# Tuning an antibody Fv against a Rieske iron-sulfur subunit

The starting design was an antibody Fv that sat mainly on loops of its target, the Rieske iron-sulfur subunit of a Streptomycetaceae cytochrome bc1 complex. All structures and binding effects here came from computation, not experiment.

Target: MAAASVPVGGSAQVKDPATGDAVYIVQPKAGQYCAFSAVCTHSGCSVDAPKNGQLYCPCHGSRFDAATGAVVNGPATKPLPKYGVTKDGDKLNLGPLQS

Starting design: VH: EVQLVESGAEVKKPGASVKVSCKASGYTSTDYDIHWVRQAPGQRLEWMGWISMLVAYPKYSQKFQDRVTITRDTSASTAYMELSSLRSEDTAIYYCARYVYIPSDDSGYPRPQFFDYWGQGTLVTVSS VL: QSALTQPASVSGSPGQSITISCTGTSSDIEGFRYISWFQQHPGKAPKLMLYDVSKRPSGVSSRFSGSKSGNTASLTISGLQAEDEADYYCSSSRYDVFGVFGGGTKLTVL

In silico complex, binder last:
Amino acid sequence: MAAASVPVGGSAQVKDPATGDAVYIVQPKAGQYCAFSAVCTHSGCSVDAPKNGQLYCPCHGSRFDAATGAVVNGPATKPLPKYGVTKDGDKLNLGPLQS
Amino acid sequence: EVQLVESGAEVKKPGASVKVSCKASGYTSTDYDIHWVRQAPGQRLEWMGWISMLVAYPKYSQKFQDRVTITRDTSASTAYMELSSLRSEDTAIYYCARYVYIPSDDSGYPRPQFFDYWGQGTLVTVSS
Amino acid sequence: QSALTQPASVSGSPGQSITISCTGTSSDIEGFRYISWFQQHPGKAPKLMLYDVSKRPSGVSSRFSGSKSGNTASLTISGLQAEDEADYYCSSSRYDVFGVFGGGTKLTVL
């Protein structure tokens, strides 16, 4: 996908090609790209697009840090699964799911 | 112990609305979701929607999303399902059911998930 | 909306074993789908008999067992008793995908 589609403080949604799951690519700081599964670790609901540095799950109110995927508040207790992101010129490539 | 007690049977005319209640007892109601499932005479179970009792976030099946409203009252430990614009084919028994998640251990995905307790059912009859 | 296929009825004699099948697509049965079985006596609410294919909740007899192979989940009732006469429903779920039920199977104990 185009790197310009993920501005600093912004995000874009893509799909994990292996699973079809939604994934958010974010740029929390200039030149720093991260990607997280949009599947809430509490219930499997789809989390909303990152806003104010957090990913929010509307189903039960879990919140996750948009830079790290860490739980900010429950009921979720596990961080969002994280993907690698590489930049190749003007394009971003989604890497494999990291453990 | 765990009980889900639904409101009594209703008889309605076409075009009316019905609101069924589901009172939870024997557990902390905000720890679990409540789903609504109906069963018309001789028919299979049909899922209608659910609500998070914790944050009052409802989700609806595509079939019912234009006519169903699911709400809750945490102080009463009660969920509600309201179905509007009733038709004769809406004659059915309406069940509430408690849904269980088990938080993920290793993968980050929730496991396993199931309906463990059901209300006694509320018969709604729609006739002119 | 997807549906799971069950036989309309099965029958058996007291003491026998019977099996009720539940057939769907690979997305309904395999993968991250969670299979449950419910018993429903006439005029009563469904009761959970098995979850996650084969797990029994507390208070459910070990005569009830479950398995899955390919696109088919199975409920087996051994040592049939008269009180086992009921309708049986399978269901399949996956994190935020609900409402995939079988059509139900009427079990008659002869």

Numbering is sequential along each chain. Binder residues are marked VH or VL, and unmarked residues are the target's.

CDR-H2 covered Pro58, Cys59 and His60, with VH Trp50 also reaching Cys45 and VH Asp33 of CDR-H1 hydrogen bonding to His60. CDR-H3 lay along Val39 and the His42–Gly44 stretch and reached Lys78. At the edge, VL Arg94 formed a salt bridge with Asp21, and VL Tyr95 hydrogen bonded to it.

## CDR-H2 at Cys59 and His60

In round 1, VH S52N weakened predicted binding. VH Ser52 had hydrogen bonded to the Cys59 backbone. Asparagine is longer and may not have suited that geometry, but the variant could not be placed reliably.

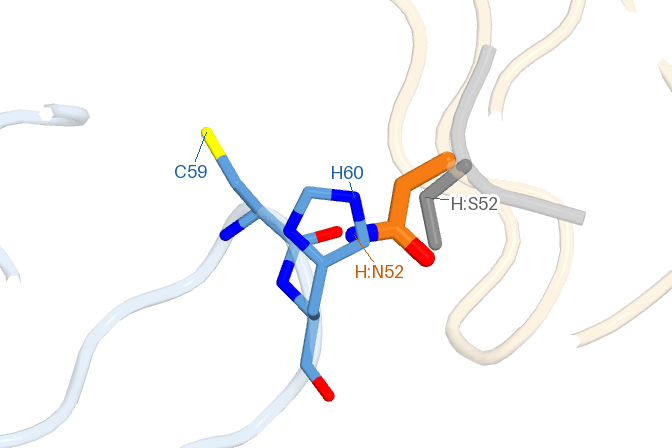
VH S52N overlaid on the earlier pose by Cys59 and His60, with the old side chain gray, the new one orange and target residues blue. In every panel, a dashed line is a polar contact in that particular model; the description keeps to bonds found in a majority of the models.

When VH V55F was introduced into the current lead, still the starting design, modelled binding was weakened. VH Val55 had rested against His60. A phenyl ring might have crowded that spot, though its position was uncertain.

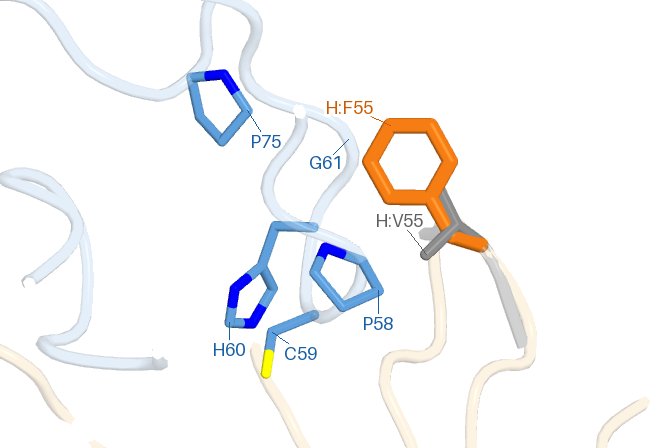
VH V55F overlaid on the earlier pose near Cys59, His60 and Pro75.

## CDR-H3 and CDR-L3 around Ser43 and Gly44

With VH Y101F and VL Y95R introduced together in round 3, binding was expected to stay about the same. VH Phe101 kept the tyrosine's packing on Ser43 and His60 and added His42. VL Arg95 traded the hydrogen bond to Asp21 for a salt bridge, kept Gly44, packed on Val39 and hydrogen bonded to Ser46. Elsewhere, VH Ser104 engaged Thr41 and VH Gln113 bonded to the Ser43 backbone, while VH Asp33 lost its packing on His60. The extra contacts brought no clear gain, and neither swap was kept.

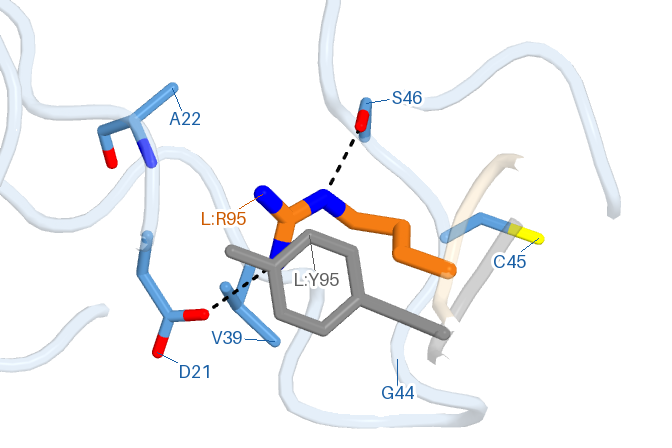
VL Y95R near Asp21, Val39, Gly44 and Ser46, with the old binder overlaid on the new pose.

Under VL Y95S, predicted affinity moved downward. VL Tyr95 had spanned Asp21 and Gly44. No dependable pose emerged, but serine was plausibly too small to cover that surface.

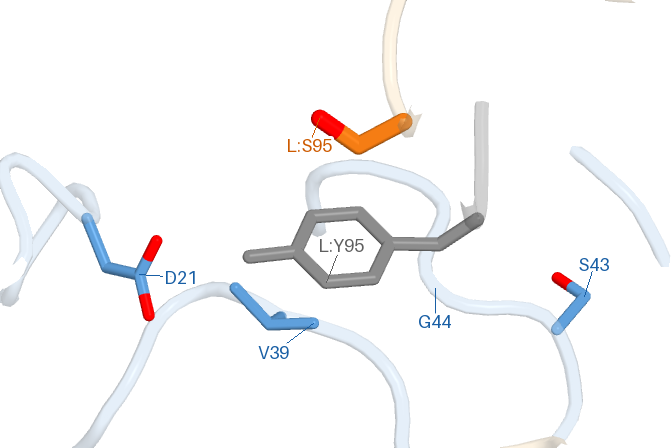
VL Y95S overlaid on the earlier pose near Asp21, Val39 and Gly44.

Under VH Y101F alone, in round 5, the modelled interface became neither stronger nor weaker. The pose was uncertain, but the result suggested that the tyrosine hydroxyl added little beside Ser43 and His60. The current lead stayed unchanged.

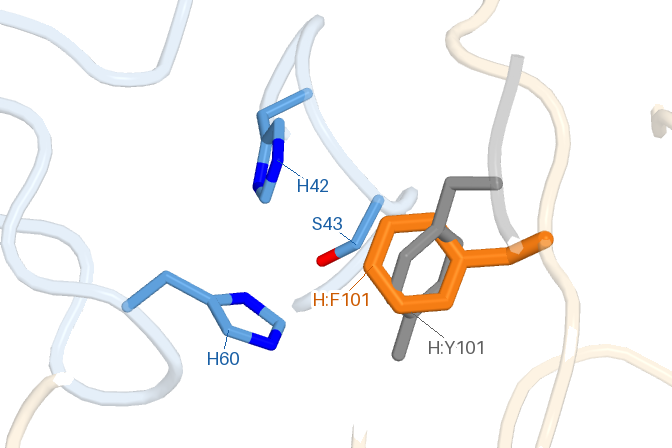
VH Y101F beside His42, Ser43 and His60.

## CDR-H2 and CDR-H3 from His60 to Val39

In round 6, VH S52F with VH Y101P weakened computed binding. The pair removed the hydroxyl that bonded to Cys59 and the ring that lay on Ser43 and His60. Proline also restricts the backbone and could have distorted CDR-H3, but the structure was unreliable and neither swap could be blamed individually.

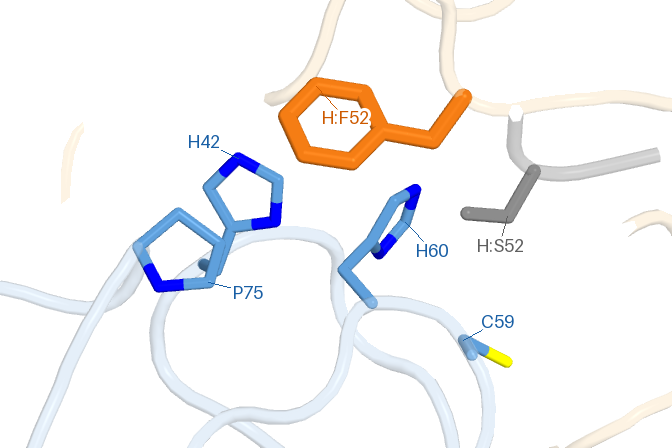
VH S52F near His42, Cys59 and His60.

When VH S52D and VH S104A went into the current lead, predicted binding was weakened. Aspartate put a charge where serine had bonded to the Cys59 backbone, while VH Ser104 had only grazed Thr41 and Lys78. Burying that charge might have been costly, though no trustworthy pose supported the idea.

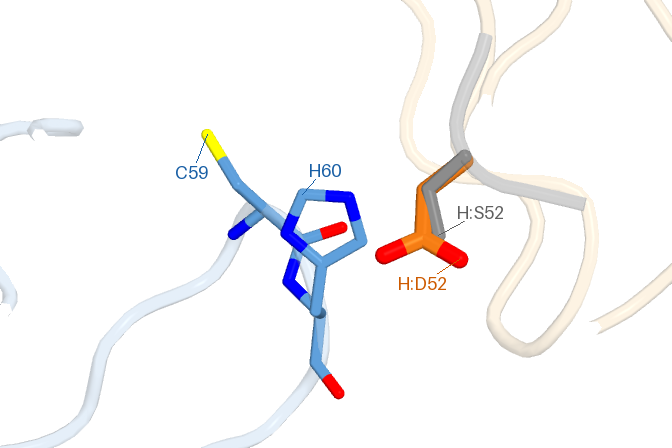
VH S52D overlaid on the earlier pose by Cys59 and His60.

With VH L54I and VH Y101Q introduced in round 8, binding was expected to weaken. VH Leu54 had packed against His60 and Pro75, and VH Tyr101 against Ser43 and His60. Either the altered branching or the polar amide could have spoiled that packing, and the model did not settle where they sat.

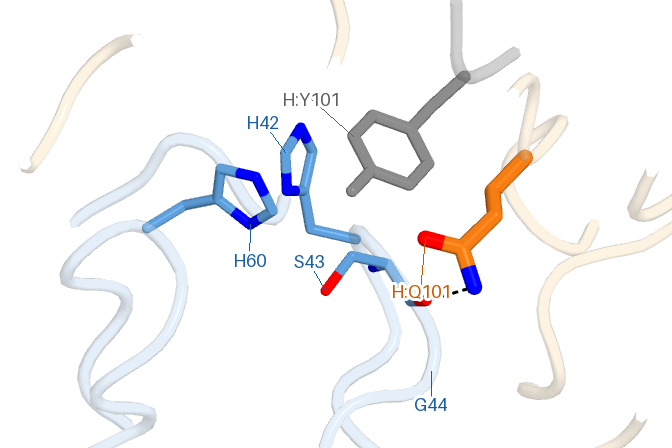
VH Y101Q beside His42, Ser43 and His60.

Under VH Y109L, computed affinity moved downward. VH Tyr109 had lain against Val39. Leucine's placement was unclear, but it may have lacked the ring's reach and flat face.

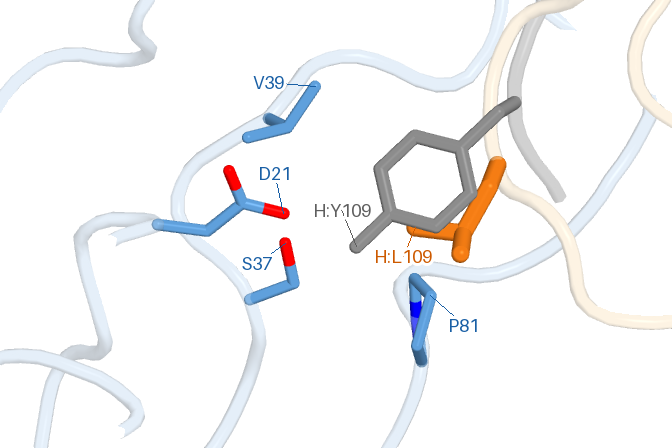
VH Y109L near Asp21, Val39 and Pro81.

## CDR-L1 at the periphery

Under VL G31R, in round 10, the predicted interface became stronger, and this variant became the current lead. Neither glycine nor arginine held a steady target contact here. VH Gln113 gained a hydrogen bond to the Ser43 backbone, but that had also appeared in round 3 without benefit, so the contacts did not fully explain the gain.

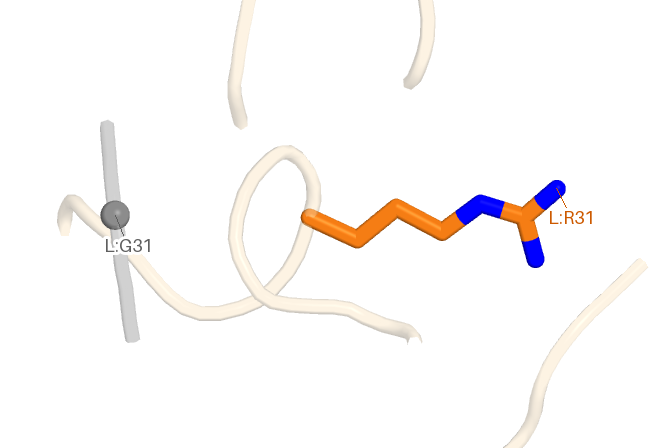
VL G31R with the old binder overlaid on the new pose and no target residue close enough to draw.

## CDR-H3 between His42 and Lys78

In round 11, VH Y101I improved predicted binding and was carried forward. VH Ile101 packed on His42, where tyrosine had covered Ser43 and His60. VH Arg111 gained a backbone-to-backbone bond with His42 and a bond to the Pro75 backbone, and VL Asp96 met Cys45. Meanwhile, VL Arg94 and VL Tyr95 let go of Asp21, and the latter also left Gly44. Since phenylalanine had been neutral, a compact, branched hydrophobe may have let CDR-H3 settle more closely against His42.

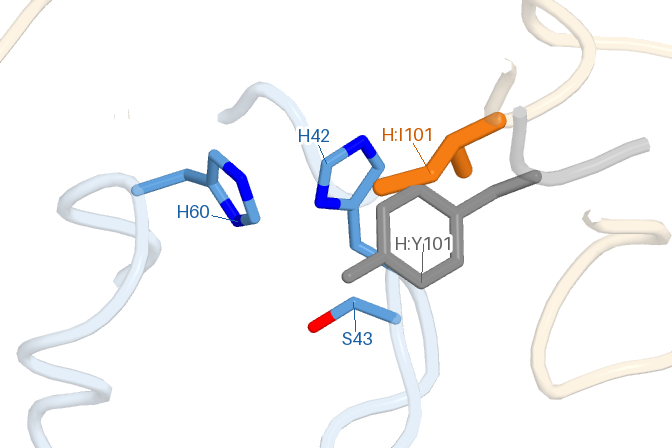
VH Y101I beside His42, Ser43 and His60.

When VH S104T was introduced into the current lead, modelled binding was weakened. Neither side chain steadily touched the target. However, VH Arg111 exchanged its bonds to the His42 and Pro75 backbones for one to Thr41, and VH Pro110 left Ser43, although VL Tyr95 regained Gly44. The effect was probably indirect, through loop shape.

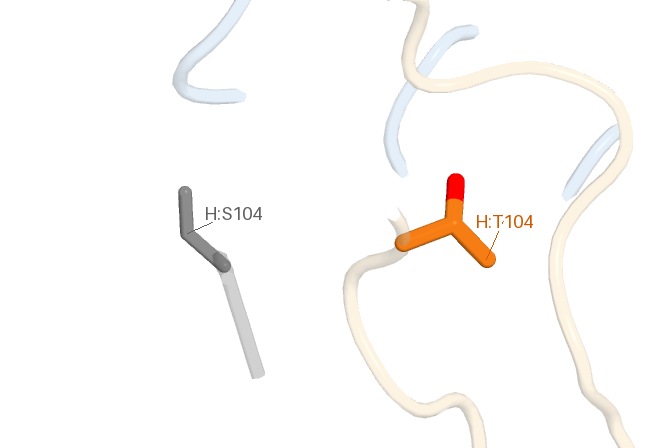
VH S104T with the old binder overlaid on the new pose and no target residue within drawing range.

With VH G108R and VH R111N introduced in round 13, binding was expected to improve, and both were kept. VH Arg108 bonded to Lys78 through its backbone, where glycine had made no lasting contact. VH Asn111 gave up arginine's bonds to Pro75 and Thr77 but kept the His42 contacts, adding a main-chain bond with Thr41 and a side-chain bond to the His42 backbone. The backbones of VH Ser104 and VH Asp106 also engaged Lys78, and the aspartate formed a salt bridge with it. Removing the positive charge at VH 111 may have helped Lys78 approach, but the swaps were not tested separately.

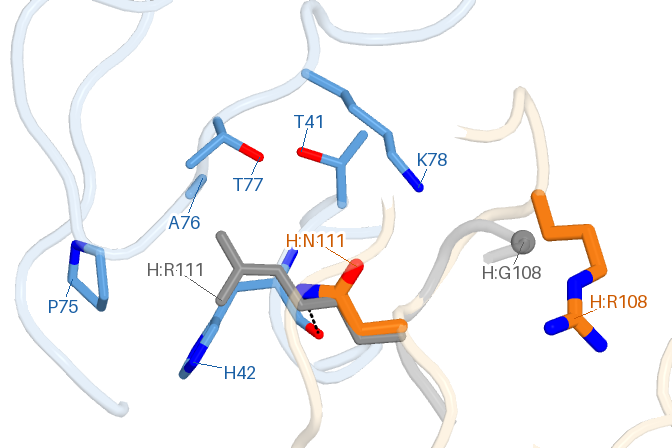
VH G108R and VH R111N near Thr41, His42 and Lys78.

## The His60 and Val39 flanks

Under VH S52F and VL Y95I, predicted affinity moved upward, and the pair joined the current lead. By then VH Ser52 only brushed Cys59 and His60, whereas phenylalanine packed against His60. VL Ile95 kept the Val39 packing that tyrosine had adopted and added Asp21. Both offered nonpolar surface, so credit could not be divided. The contrast with round 6 suggested that either the proline had been the problem there, or the serine had become dispensable as its hydrogen bond faded.

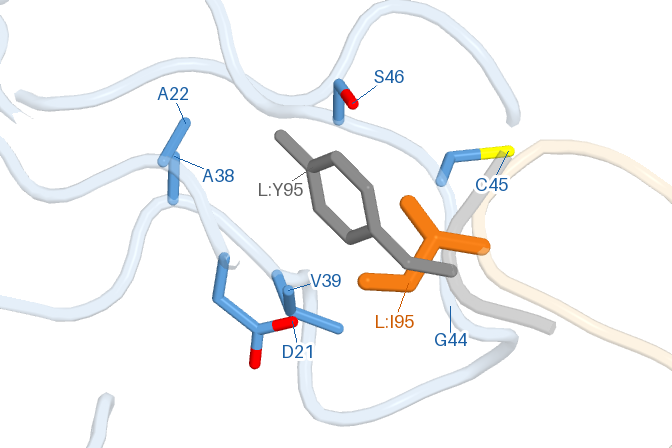
VL Y95I near Asp21, Val39 and Gly44.

## The target backbone at His42 and Ser43

Under VH Q113A, in round 15, the modelled interface became far weaker. VH Gln113 had hydrogen bonded to the Ser43 backbone, which alanine's methyl group could not do. VH Trp50 lost Cys45, VH Lys59 lost Cys59, and the salt bridge from VH Asp106 to Lys78 broke. New bonds to Lys78 from VH Tyr109 and VH Asn111 did not compensate. The glutamine seemed to help position the whole interface.

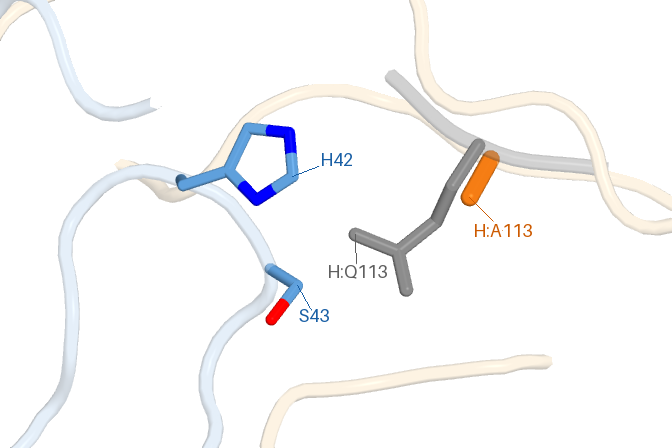
VH Q113A beside His42 and Ser43.

In round 16, VH N111G weakened predicted binding. VH Asn111 had held the His42 backbone through both main chain and side chain, while glycine only skimmed Thr41 and His42. VH Ser104 and VH Asp106 also released Lys78, although VH Arg108 picked up Leu97. Losing the amide and adding flexibility probably loosened the loop.

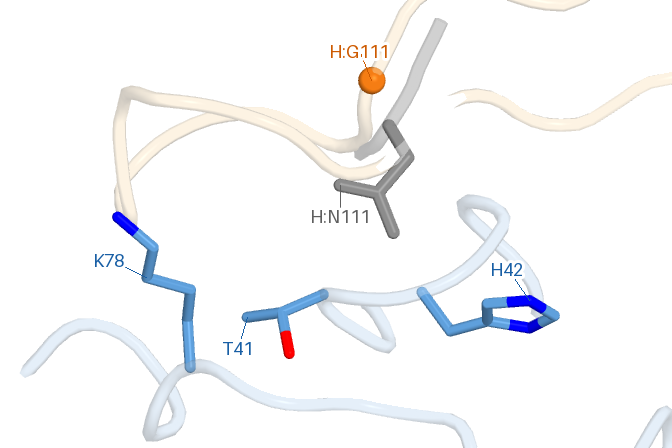
VH N111G near Thr41, His42 and Lys78.

## What this target wants from a binder

The best design came from round 14 and carried VH S52F, Y101I, G108R and R111N with VL G31R and Y95I. Its predicted binding was far better than the starting design's, with moderate confidence in the interface.

Final design: VH: EVQLVESGAEVKKPGASVKVSCKASGYTSTDYDIHWVRQAPGQRLEWMGWIFMLVAYPKYSQKFQDRVTITRDTSASTAYMELSSLRSEDTAIYYCARYVIIPSDDSRYPNPQFFDYWGQGTLVTVSS VL: QSALTQPASVSGSPGQSITISCTGTSSDIERFRYISWFQQHPGKAPKLMLYDVSKRPSGVSSRFSGSKSGNTASLTISGLQAEDEADYYCSSSRIDVFGVFGGGTKLTVL

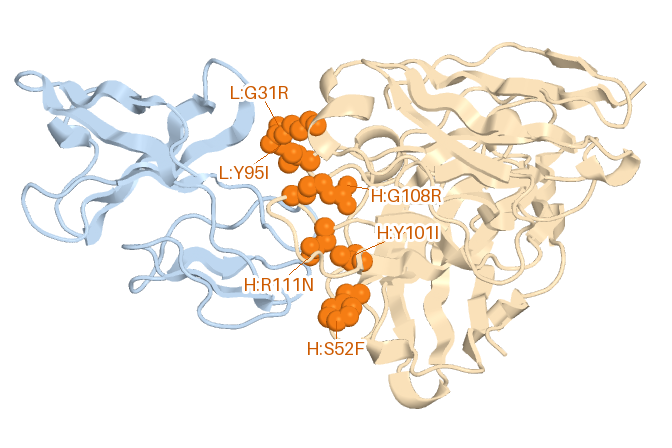
The final complex, with the target pale blue, the binder pale orange and changed side chains as orange spheres.

The predictions favored amide side chains that could hydrogen bond to the target's loop backbone: VH Gln113 at Ser43 above all, and VH Asn111 at His42. Beside them, they favored a compact hydrophobe at VH 101. Lys78 was held by CDR-H3 backbone groups and the acidic VH Asp106.

Around Cys45, Cys59 and His60, the favored design used aromatic packing from VH Trp50 and VH Phe52, with a hydrogen bond from VH Asp33. On the light-chain side, VL Ile95 covered Val39, VL Asp96 bonded to Gly44 and Ser46, and VL Arg31 had come to form a salt bridge with Asp21.

The predictions argued against trimming VH 113 to alanine, VH 111 to glycine or VL 95 to serine. They also disfavored asparagine at VH 52, phenylalanine at VH 55, threonine at VH 104 and leucine at VH 109, each in the background where it was tried.